Scientist: The target is bacterial single-stranded DNA-binding protein: MAGINKAILIGYLGADPEIRYTGSGMAVANFRIATTENWTNKNGERETRTEWHRIVAFGKLAEICGEYLHKGKQVYVEGRIQNRTWEDKDGNKRYITEIVATTLKMLGAPPSGGEAKELTVSPDEAIPPEEDDIPF

The starting minibinder is: MSELEKLLKELEESKKEVVSEMNKGDGFVYEISDSDRSEIYRLFRKLKKLVDVGDLYELMGYLSGDNEVFKLAVRMIYSEMIYLVKKKIEEEAQ

Predicted structure:
Amino acid sequence: MAGINKAILIGYLGADPEIRYTGSGMAVANFRIATTENWTNKNGERETRTEWHRIVAFGKLAEICGEYLHKGKQVYVEGRIQNRTWEDKDGNKRYITEIVATTLKMLGAPPSGGEAKELTVSPDEAIPPEEDDIPF
Amino acid sequence: MSELEKLLKELEESKKEVVSEMNKGDGFVYEISDSDRSEIYRLFRKLKKLVDVGDLYELMGYLSGDNEVFKLAVRMIYSEMIYLVKKKIEEEAQ
Repeated sequence: MAGINKAILIGYLGADPEIRYTGSGMAVANFRIATTENWTNKNGERETRTEWHRIVAFGKLAEICGEYLHKGKQVYVEGRIQNRTWEDKDGNKRYITEIVATTLKMLGAPPSGGEAKELTVSPDEAIPPEEDDIPF
Repeated sequence: MSELEKLLKELEESKKEVVSEMNKGDGFVYEISDSDRSEIYRLFRKLKKLVDVGDLYELMGYLSGDNEVFKLAVRMIYSEMIYLVKKKIEEEAQ
């Protein structure tokens, strides 16, 4: 009896994907997407929390990511949660949690600002803290 | 035969066996994964004694994935190992 390993995410890219090719020609694309929650706190004020998700894609899907995705693009991602470890060339253990993408759909433009006021999630608001500021 | 040429032959034969088993039907990959992981790791250990494996260190981490990730990782890793050996053979022939 098997379990289920599936992540379903809709979010915005924080930067252009990093695409690389292995020596043998397999494409690998890495990017992060932000998902944002909004709620009203006990003081009646709107609050926002952003969560960043690491996405990896391989092969043809990776090539599509590298060609069509850019900072600020909204995407739908289905994938599998992968916790991987390896020992780098210096002997250090490395740990990462990623979503290995199996399905990716590009969504339309960000919500229009039909009024002058911009209350939509923007790519700038989705940009993660600098890595020096992130614990881990 | 050189150590590199022996390893290349081992890699090509091992890849052929593992990929053939994966292509026989849906879900078959999960039945052979532990022994295939051991074989791939054994070959990787031989490889890293002979060549700079570069980014392959990181890619080896995908062998622990589920069926879809594992199938992709196996193909990717064999192809990269073979590439690195062939590249080294060409470099030494110059």

Colleague: All structures and binding effects here are inferred by computation, not measured.

Scientist: The first round puts tyrosine in place of the binder's Glu58, serine in place of Gly61, aspartate in place of Leu72 and alanine in place of Tyr83. What happens?

Colleague: Glu58 forms salt bridges with target Arg20 and Arg84, Gly61 grazes the target, Leu72 rests on target Phe58, and Tyr83 covers target Gly23 and Ser24. Predicted affinity decreases sharply, with no reliable pose. Lost salt bridges and a charge beside an aromatic ring may both contribute.

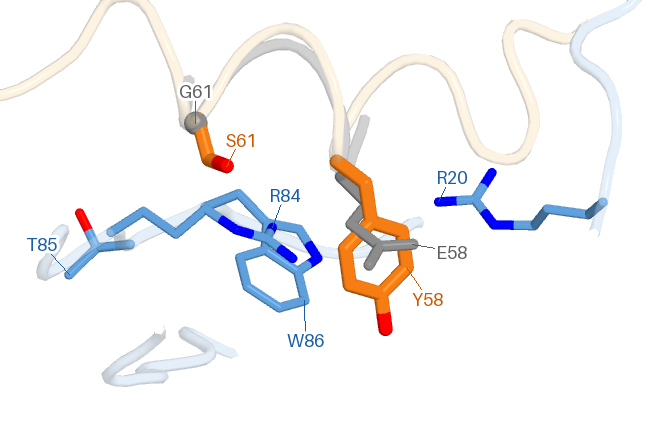
Tyrosine and serine in place of Glu58 and Gly61 (old gray, new orange), overlaid on the earlier pose near target Arg20 and Arg84 (blue). In every panel, a dashed line is a polar contact in that particular model; a bond that most other predictions lack is treated as absent in the text.

Scientist: What about tyrosine in place of Phe28 and arginine in place of Tyr57?

Colleague: Phe28 has no lasting target contact, while Tyr57 lies against target Asp88 and Lys89. The pair is predicted to strengthen binding and becomes the current lead. Arg57 keeps those neighbours and adds target Glu87, so positive charge plausibly suits this acidic stretch. Tyr28 makes no steady contact, though its contribution cannot be separated.

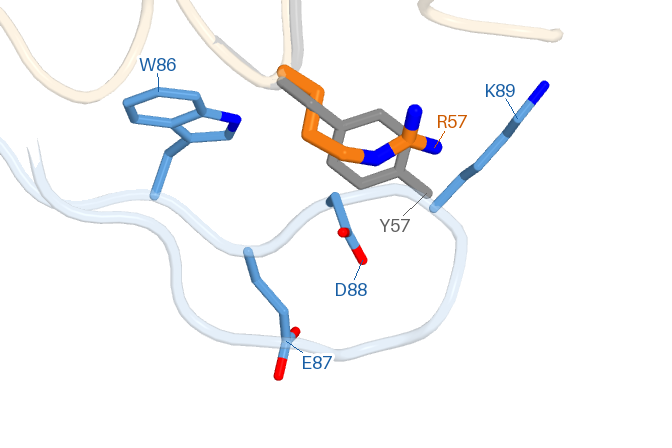
Arginine in place of Tyr57, beside target Glu87, Asp88 and Lys89.

Scientist: And tyrosine in place of Glu58, with phenylalanine in place of Met76?

Colleague: Glu58 pairs with the two target arginines, and Met76 touches target Met26 and Phe58. Predicted affinity is essentially unchanged, so the lead stays. Phe76 keeps the same partners. Tyr58 hydrogen-bonds to target Arg84 and Glu98 and reaches Ile134 and Pro135, perhaps offsetting the salt bridges lost from binder positions 55 and 58.

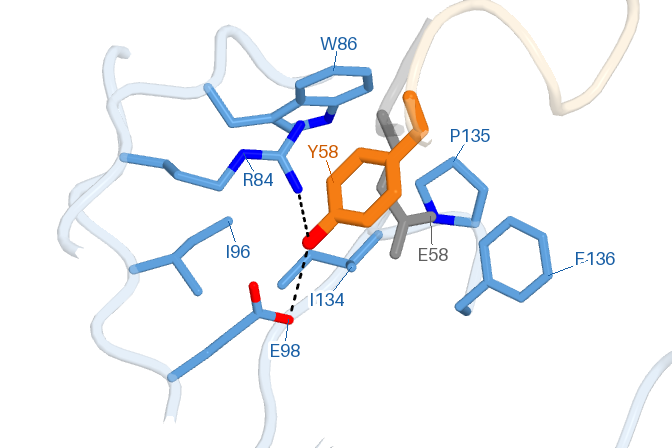
Tyrosine in place of Glu58, among target Arg84, Trp86, Glu98 and Pro135.

Scientist: Suppose we put serine in place of Glu58, phenylalanine in place of Tyr62, and aspartate in place of both Phe70 and Ser79?

Colleague: Glu58 has its salt bridges. Tyr62 sits against target Val56, Phe58 and Gln82, hydrogen-bonding to Arg84 and Glu98. Phe70 has no steady contact, and Ser79 brushes target Ser24. The modelled interaction gets much stronger, and all four substitutions enter the current lead.

Ser58 retains a backbone hydrogen bond to target Arg84 and contact with Trp86. Phe62 occupies the same patch without a hydroxyl, possibly avoiding the cost of burying a polar group. Asp70 meets target Val100, Asp79 remains peripheral, and binder Asp55 gains target Pro135 and Phe136. No single substitution can take the credit.

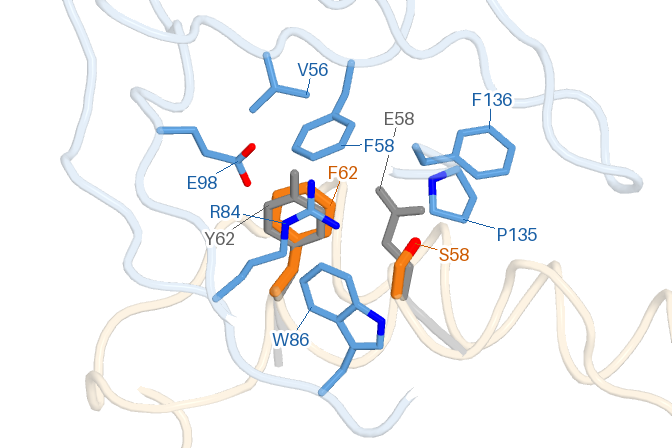
Phenylalanine and serine in place of Tyr62 and Glu58, near target Val56, Phe58, Arg84 and Trp86.

Scientist: How about leucine in place of Asp66 and glutamate in place of Tyr83?

Colleague: Asp66 skims target Asn5, and Tyr83 covers the target's Gly23–Ser24 loop. This is predicted to destabilize the complex greatly, leaving no dependable pose. Glutamate may be a poor substitute for a flat ring against that loop.

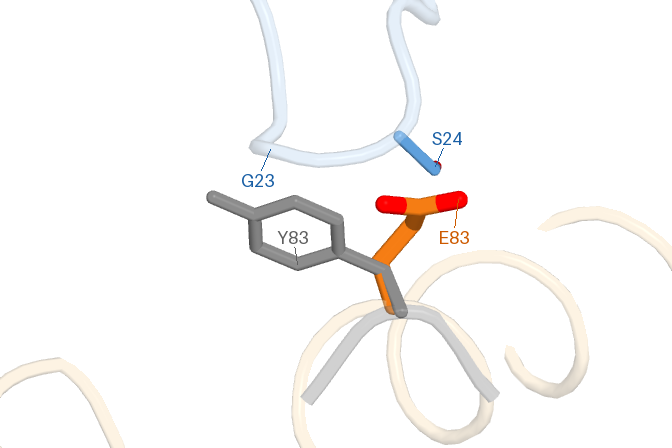
Glutamate in place of Tyr83, overlaid near target Gly23 and Ser24.

Scientist: What comes of tryptophan in place of Ser58, isoleucine in place of Leu72, asparagine in place of Glu80 and leucine in place of Tyr83?

Colleague: Ser58 touches target Trp86, Leu72 meets target Phe58, and Glu80 hydrogen-bonds to the loop that Tyr83 covers. The variant is expected to be a far weaker binder, and its placement is uncertain. Tryptophan may crowd the interface, while asparagine may fall short of the loop.

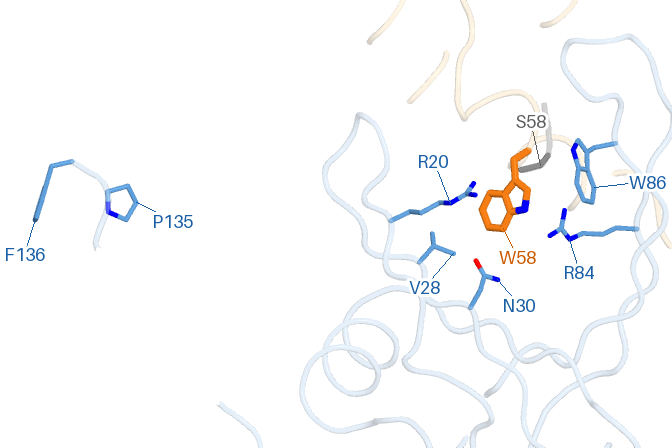
Tryptophan in place of Ser58, near target Arg20, Arg84 and Trp86.

Scientist: And serine in place of Tyr28, glycine in place of Ser64, and glutamate in place of both Tyr83 and Lys87?

Colleague: Tyr28 now touches target Thr102, Ser64 hydrogen-bonds to target Gln82 and Thr85, Tyr83 covers the loop, and Lys87 lacks a steady partner. Predicted affinity decreases steeply, and no clear pose emerges. Glycine could loosen the binder's backbone, compounding the loss of two rings.

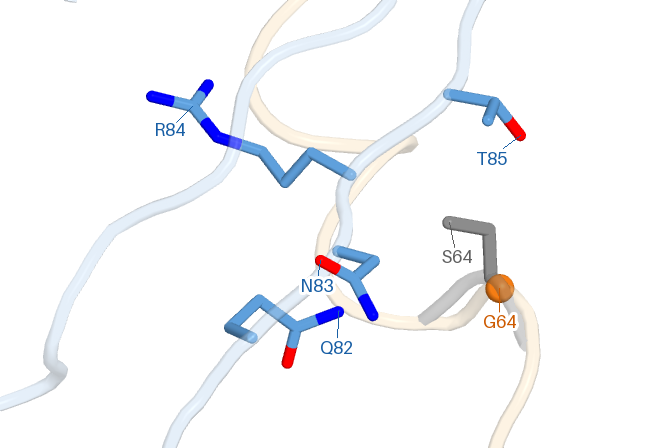
Glycine in place of Ser64, overlaid near target Gln82 and Thr85.

Scientist: What does tyrosine in place of Phe62 do alongside isoleucine in place of Ala73?

Colleague: Both original residues touch target Phe58. The pair is predicted to weaken binding greatly. Tyr62 hydrogen-bonds to target Glu98 but loses Val56, Ile73 still meets target Phe58, and binder Arg57 loses its contacts. Added bulk around one target ring may disturb the fit.

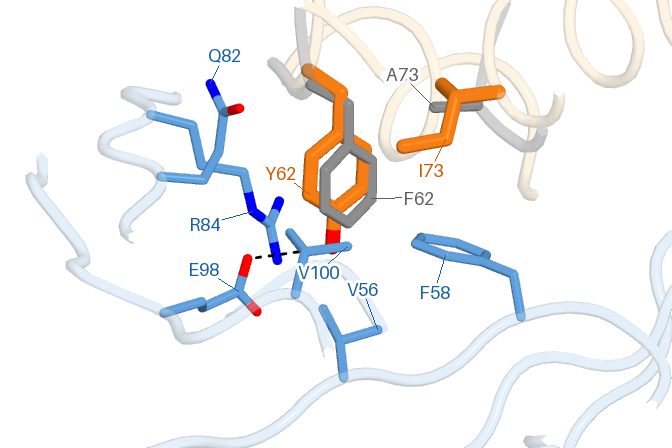
Tyrosine and isoleucine in place of Phe62 and Ala73, near target Val56, Phe58 and Glu98.

Scientist: Leucine in place of Asp79, with threonine in place of Tyr83?

Colleague: Asp79 only grazes target Ser24, whereas Tyr83 lies across that loop. The modelled interaction gets much weaker, without a trustworthy pose. Threonine offers less surface and, being branched near the backbone, may suit the binder's helix poorly.

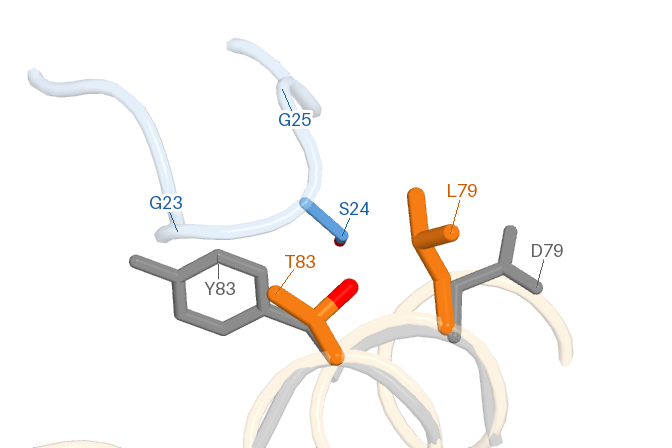
Threonine and leucine in place of Tyr83 and Asp79, overlaid near target Gly23 and Ser24.

Scientist: What about phenylalanine in place of Arg57, leucine in place of Phe62, tyrosine in place of Asp66 and threonine in place of Tyr83?

Colleague: Their target partners include, respectively, Asp88, the Val56–Phe58 patch, Asn5 (faintly) and the Gly23–Ser24 loop. Predicted affinity decreases sharply. The binder sits differently, with Phe57 on target Gln82 and Arg84, Leu62 on target Val100, Tyr66 on target Ile4 and Arg80, and Thr83 still on the loop. These contacts apparently cannot replace the original fit.

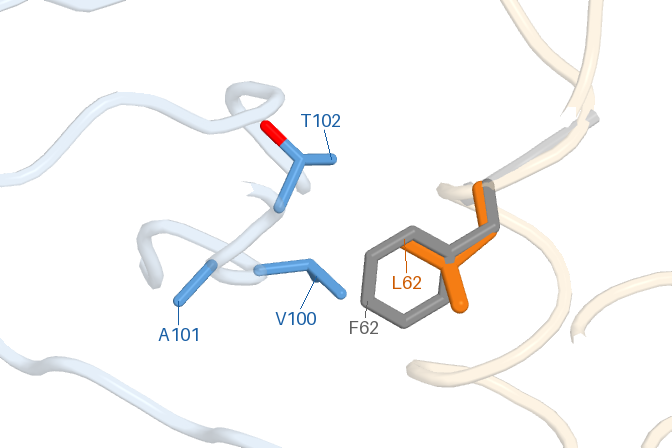
Leucine in place of Phe62 near target Val100, with the old binder overlaid on the new pose.

Scientist: And valine in place of Phe62, with leucine in place of Ala73?

Colleague: Phe62 and Ala73 share target Phe58. This round is predicted to destabilize the complex severely, and the pose is unresolved. Enlarging one side chain probably cannot fill the space left by shrinking the other.

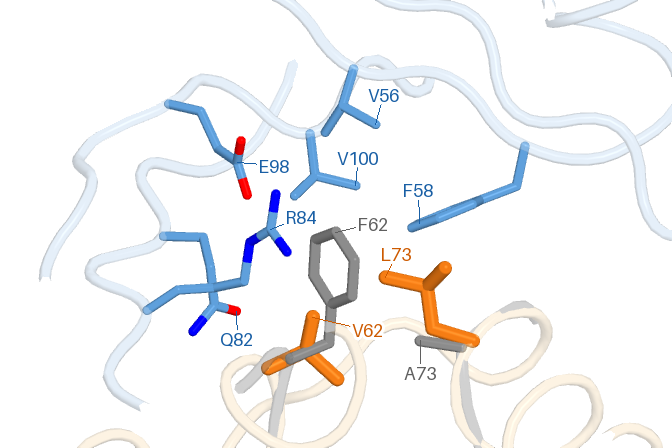
Valine and leucine in place of Phe62 and Ala73, overlaid near target Val56 and Phe58.

Scientist: How do alanine in place of Arg57, phenylalanine in place of both Leu59 and Tyr83, and serine in place of Asp79 fare?

Colleague: Arg57 meets target Asp88 and Lys89, Leu59 meets target Phe136, and the other two face the Ser24 loop. A much weaker binder is expected. Phe83 preserves the loop contact and Ser79 stays marginal, but Ala57 hardly reaches the target. Phe59 shifts to target Thr22, and binder Asp55 loses target Pro135 and Phe136. Releasing both the acidic stretch and the target's tail may be responsible.

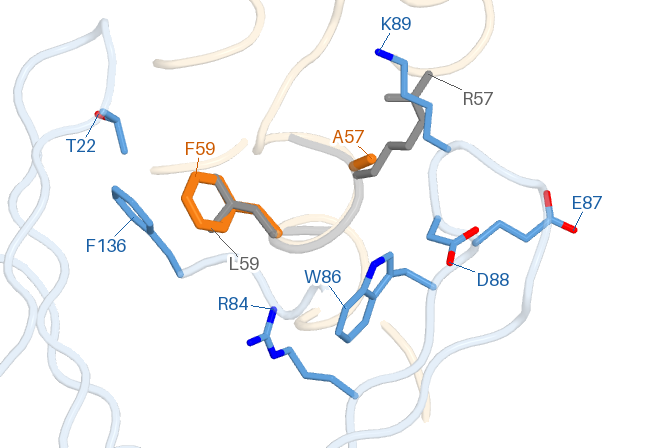
Phenylalanine and alanine in place of Leu59 and Arg57, near target Thr22, Asp88 and Phe136.

Scientist: Consider isoleucine in place of Arg57, tryptophan in place of Val69, and tyrosine in place of both Phe62 and Met76.

Colleague: Arg57 borders the acidic stretch, Val69 brushes target Arg80, and Phe62 and Met76 flank target Phe58. The modelled interaction gets far weaker, with no settled arrangement. Three larger side chains may overfill the interface.

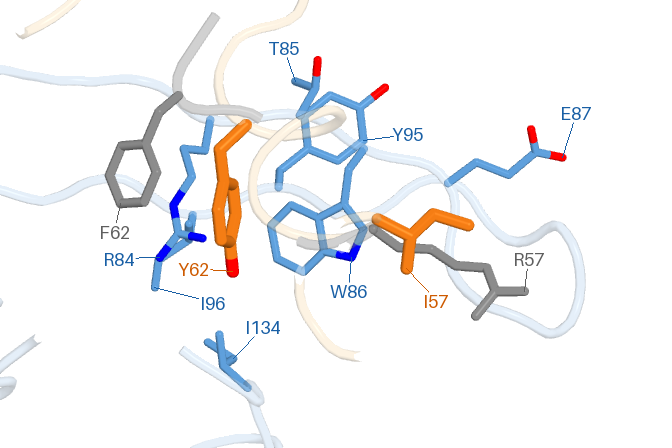
Tyrosine and isoleucine in place of Phe62 and Arg57, overlaid near target Arg84, Trp86 and Glu87.

Scientist: What of tryptophan in place of Phe62, arginine in place of Ser64, and glutamine in place of both Asp66 and Glu80?

Colleague: Phe62 fills the hydrophobic patch, Ser64 bonds to target Gln82 and Thr85, Asp66 is peripheral, and Glu80 bonds to target Gly23 and Ser24. These substitutions are predicted to weaken binding drastically. Without a credible pose, crowding and disrupted hydrogen bonds are only guesses.

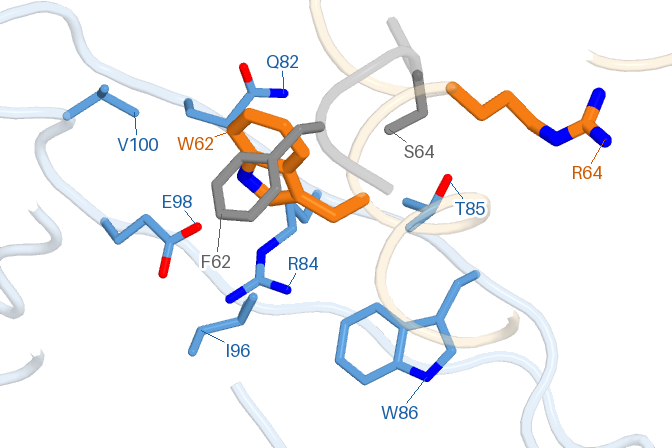
Tryptophan and arginine in place of Phe62 and Ser64, overlaid near target Gln82, Arg84 and Thr85.

Scientist: Then methionine in place of Arg57, aspartate in place of Ser58, threonine in place of Glu80 and leucine in place of Tyr83?

Colleague: The first two lie along the target's Arg84–Lys89 segment, and the others hold its Gly23–Ser24 loop. Predicted affinity decreases greatly, and new contacts cannot be assigned. Trading positive for negative charge near the acidic stretch could hurt, as could shortening Glu80.

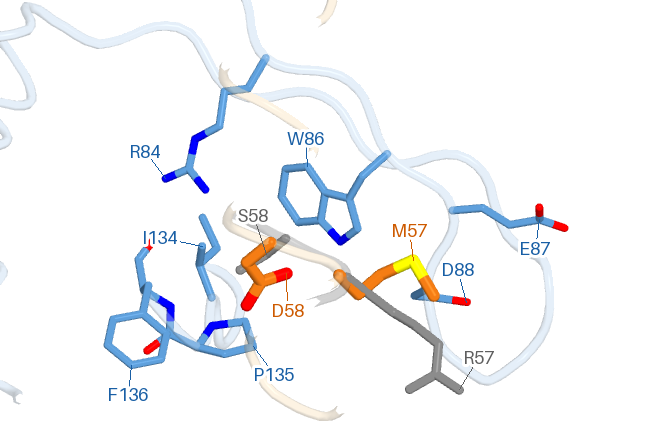
Aspartate and methionine in place of Ser58 and Arg57, overlaid near target Arg84, Trp86 and Asp88.

Scientist: And valine in place of both Arg57 and Leu59, serine in place of Phe62 and glutamate in place of Asp79?

Colleague: On the target, Arg57 touches Asp88, Leu59 touches Phe136, Phe62 covers Val56 and Phe58, and Asp79 skims Ser24. This is expected to be a far weaker binder, with no convincing pose. The three smaller side chains probably leave too little packing surface.

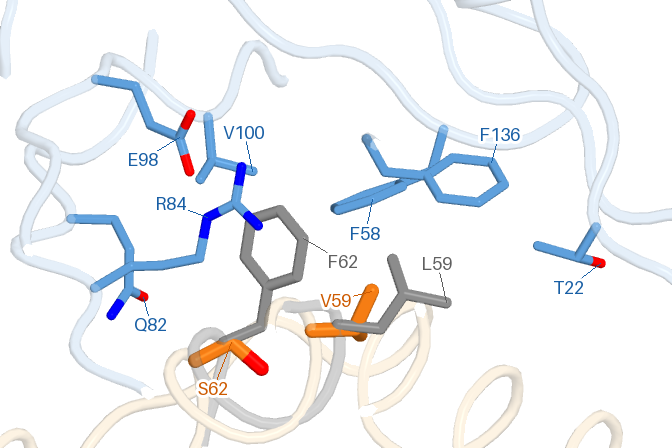
Serine and valine in place of Phe62 and Leu59, overlaid near target Phe58, Arg84 and Phe136.

Scientist: What happens with alanine in place of Asp55 and leucine in place of Ala73?

Colleague: Asp55 forms a salt bridge with target Arg20 and touches the target's tail, while Ala73 abuts target Phe58. The pair is predicted to destabilize the complex greatly, leaving the pose uncertain. Either the missing charge or crowding by leucine could explain it.

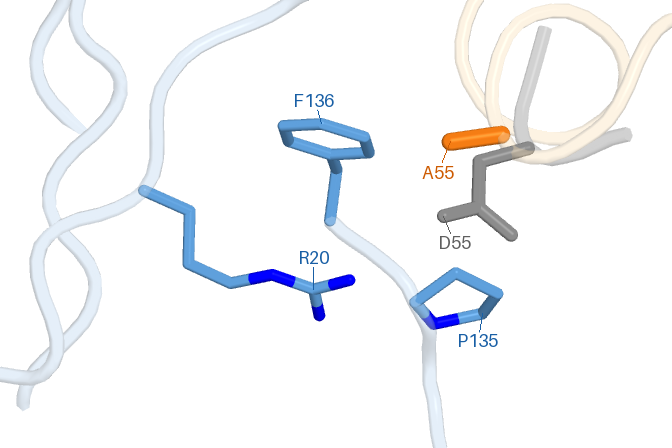
Alanine in place of Asp55, overlaid near target Arg20, Pro135 and Phe136.

Scientist: How about tyrosine in place of both Arg57 and Phe62?

Colleague: Arg57 rests on target Asp88 and Lys89, and Phe62 on the hydrophobic patch. With these starting residues restored, the modelled interaction gets much weaker. Tyr57 keeps both partners and Tyr62 hydrogen-bonds to target Arg84 and Glu98, although binder Glu68 loses its backbone bond to target Arg80. The contacts do not readily explain so large a drop.

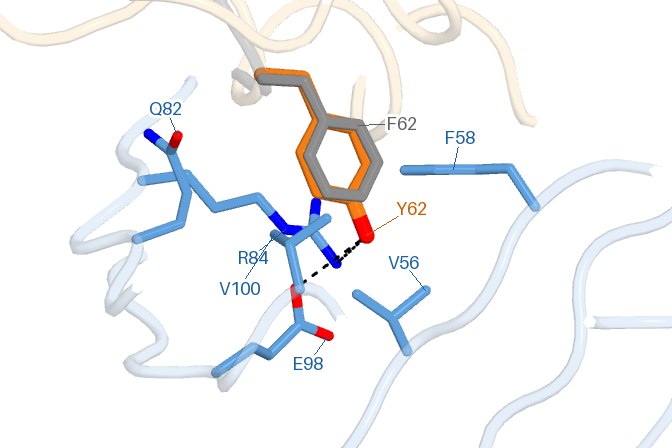
Tyrosine in place of Phe62, among target Val56, Phe58, Arg84 and Glu98.

Scientist: Which design is best overall?

Colleague: The round-four lead, carrying Tyr28, Arg57, Ser58, Phe62, Asp70 and Asp79, is predicted to bind far more strongly than the start: MSELEKLLKELEESKKEVVSEMNKGDGYVYEISDSDRSEIYRLFRKLKKLVDVGDLRSLMGFLSGDNEVDKLAVRMIYDEMIYLVKKKIEEEAQ

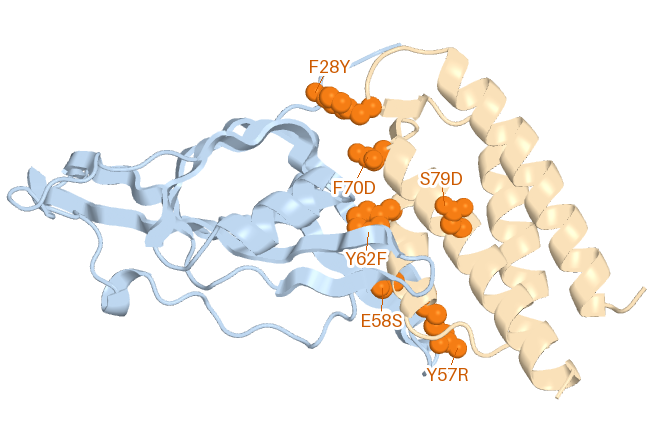
The final complex, with the target pale blue, the binder pale orange and substituted side chains as orange spheres.

Scientist: So what does this target want from a binder?

Colleague: The predictions favor a hydrophobic centre, with binder Phe62, Leu72, Met76 and a small Ala73 around target Phe58. Nearby, they favor acidic Asp55 for target Arg20, Leu59 for target Phe136, and basic Arg57 beside target Asp88. Binder Ser58, Ser64 and Glu68 supply backbone hydrogen bonds to the target's Arg80–Arg84 strand, while Glu80 and an aromatic Tyr83 hold its Gly23–Ser24 loop.

They argue against replacing Phe62, even with tyrosine, enlarging Ala73, or giving up Glu80 or Tyr83. Extra hydrogen bonds alone do not ensure higher predicted affinity. Because every round combines substitutions, each preference at a single position remains an inference.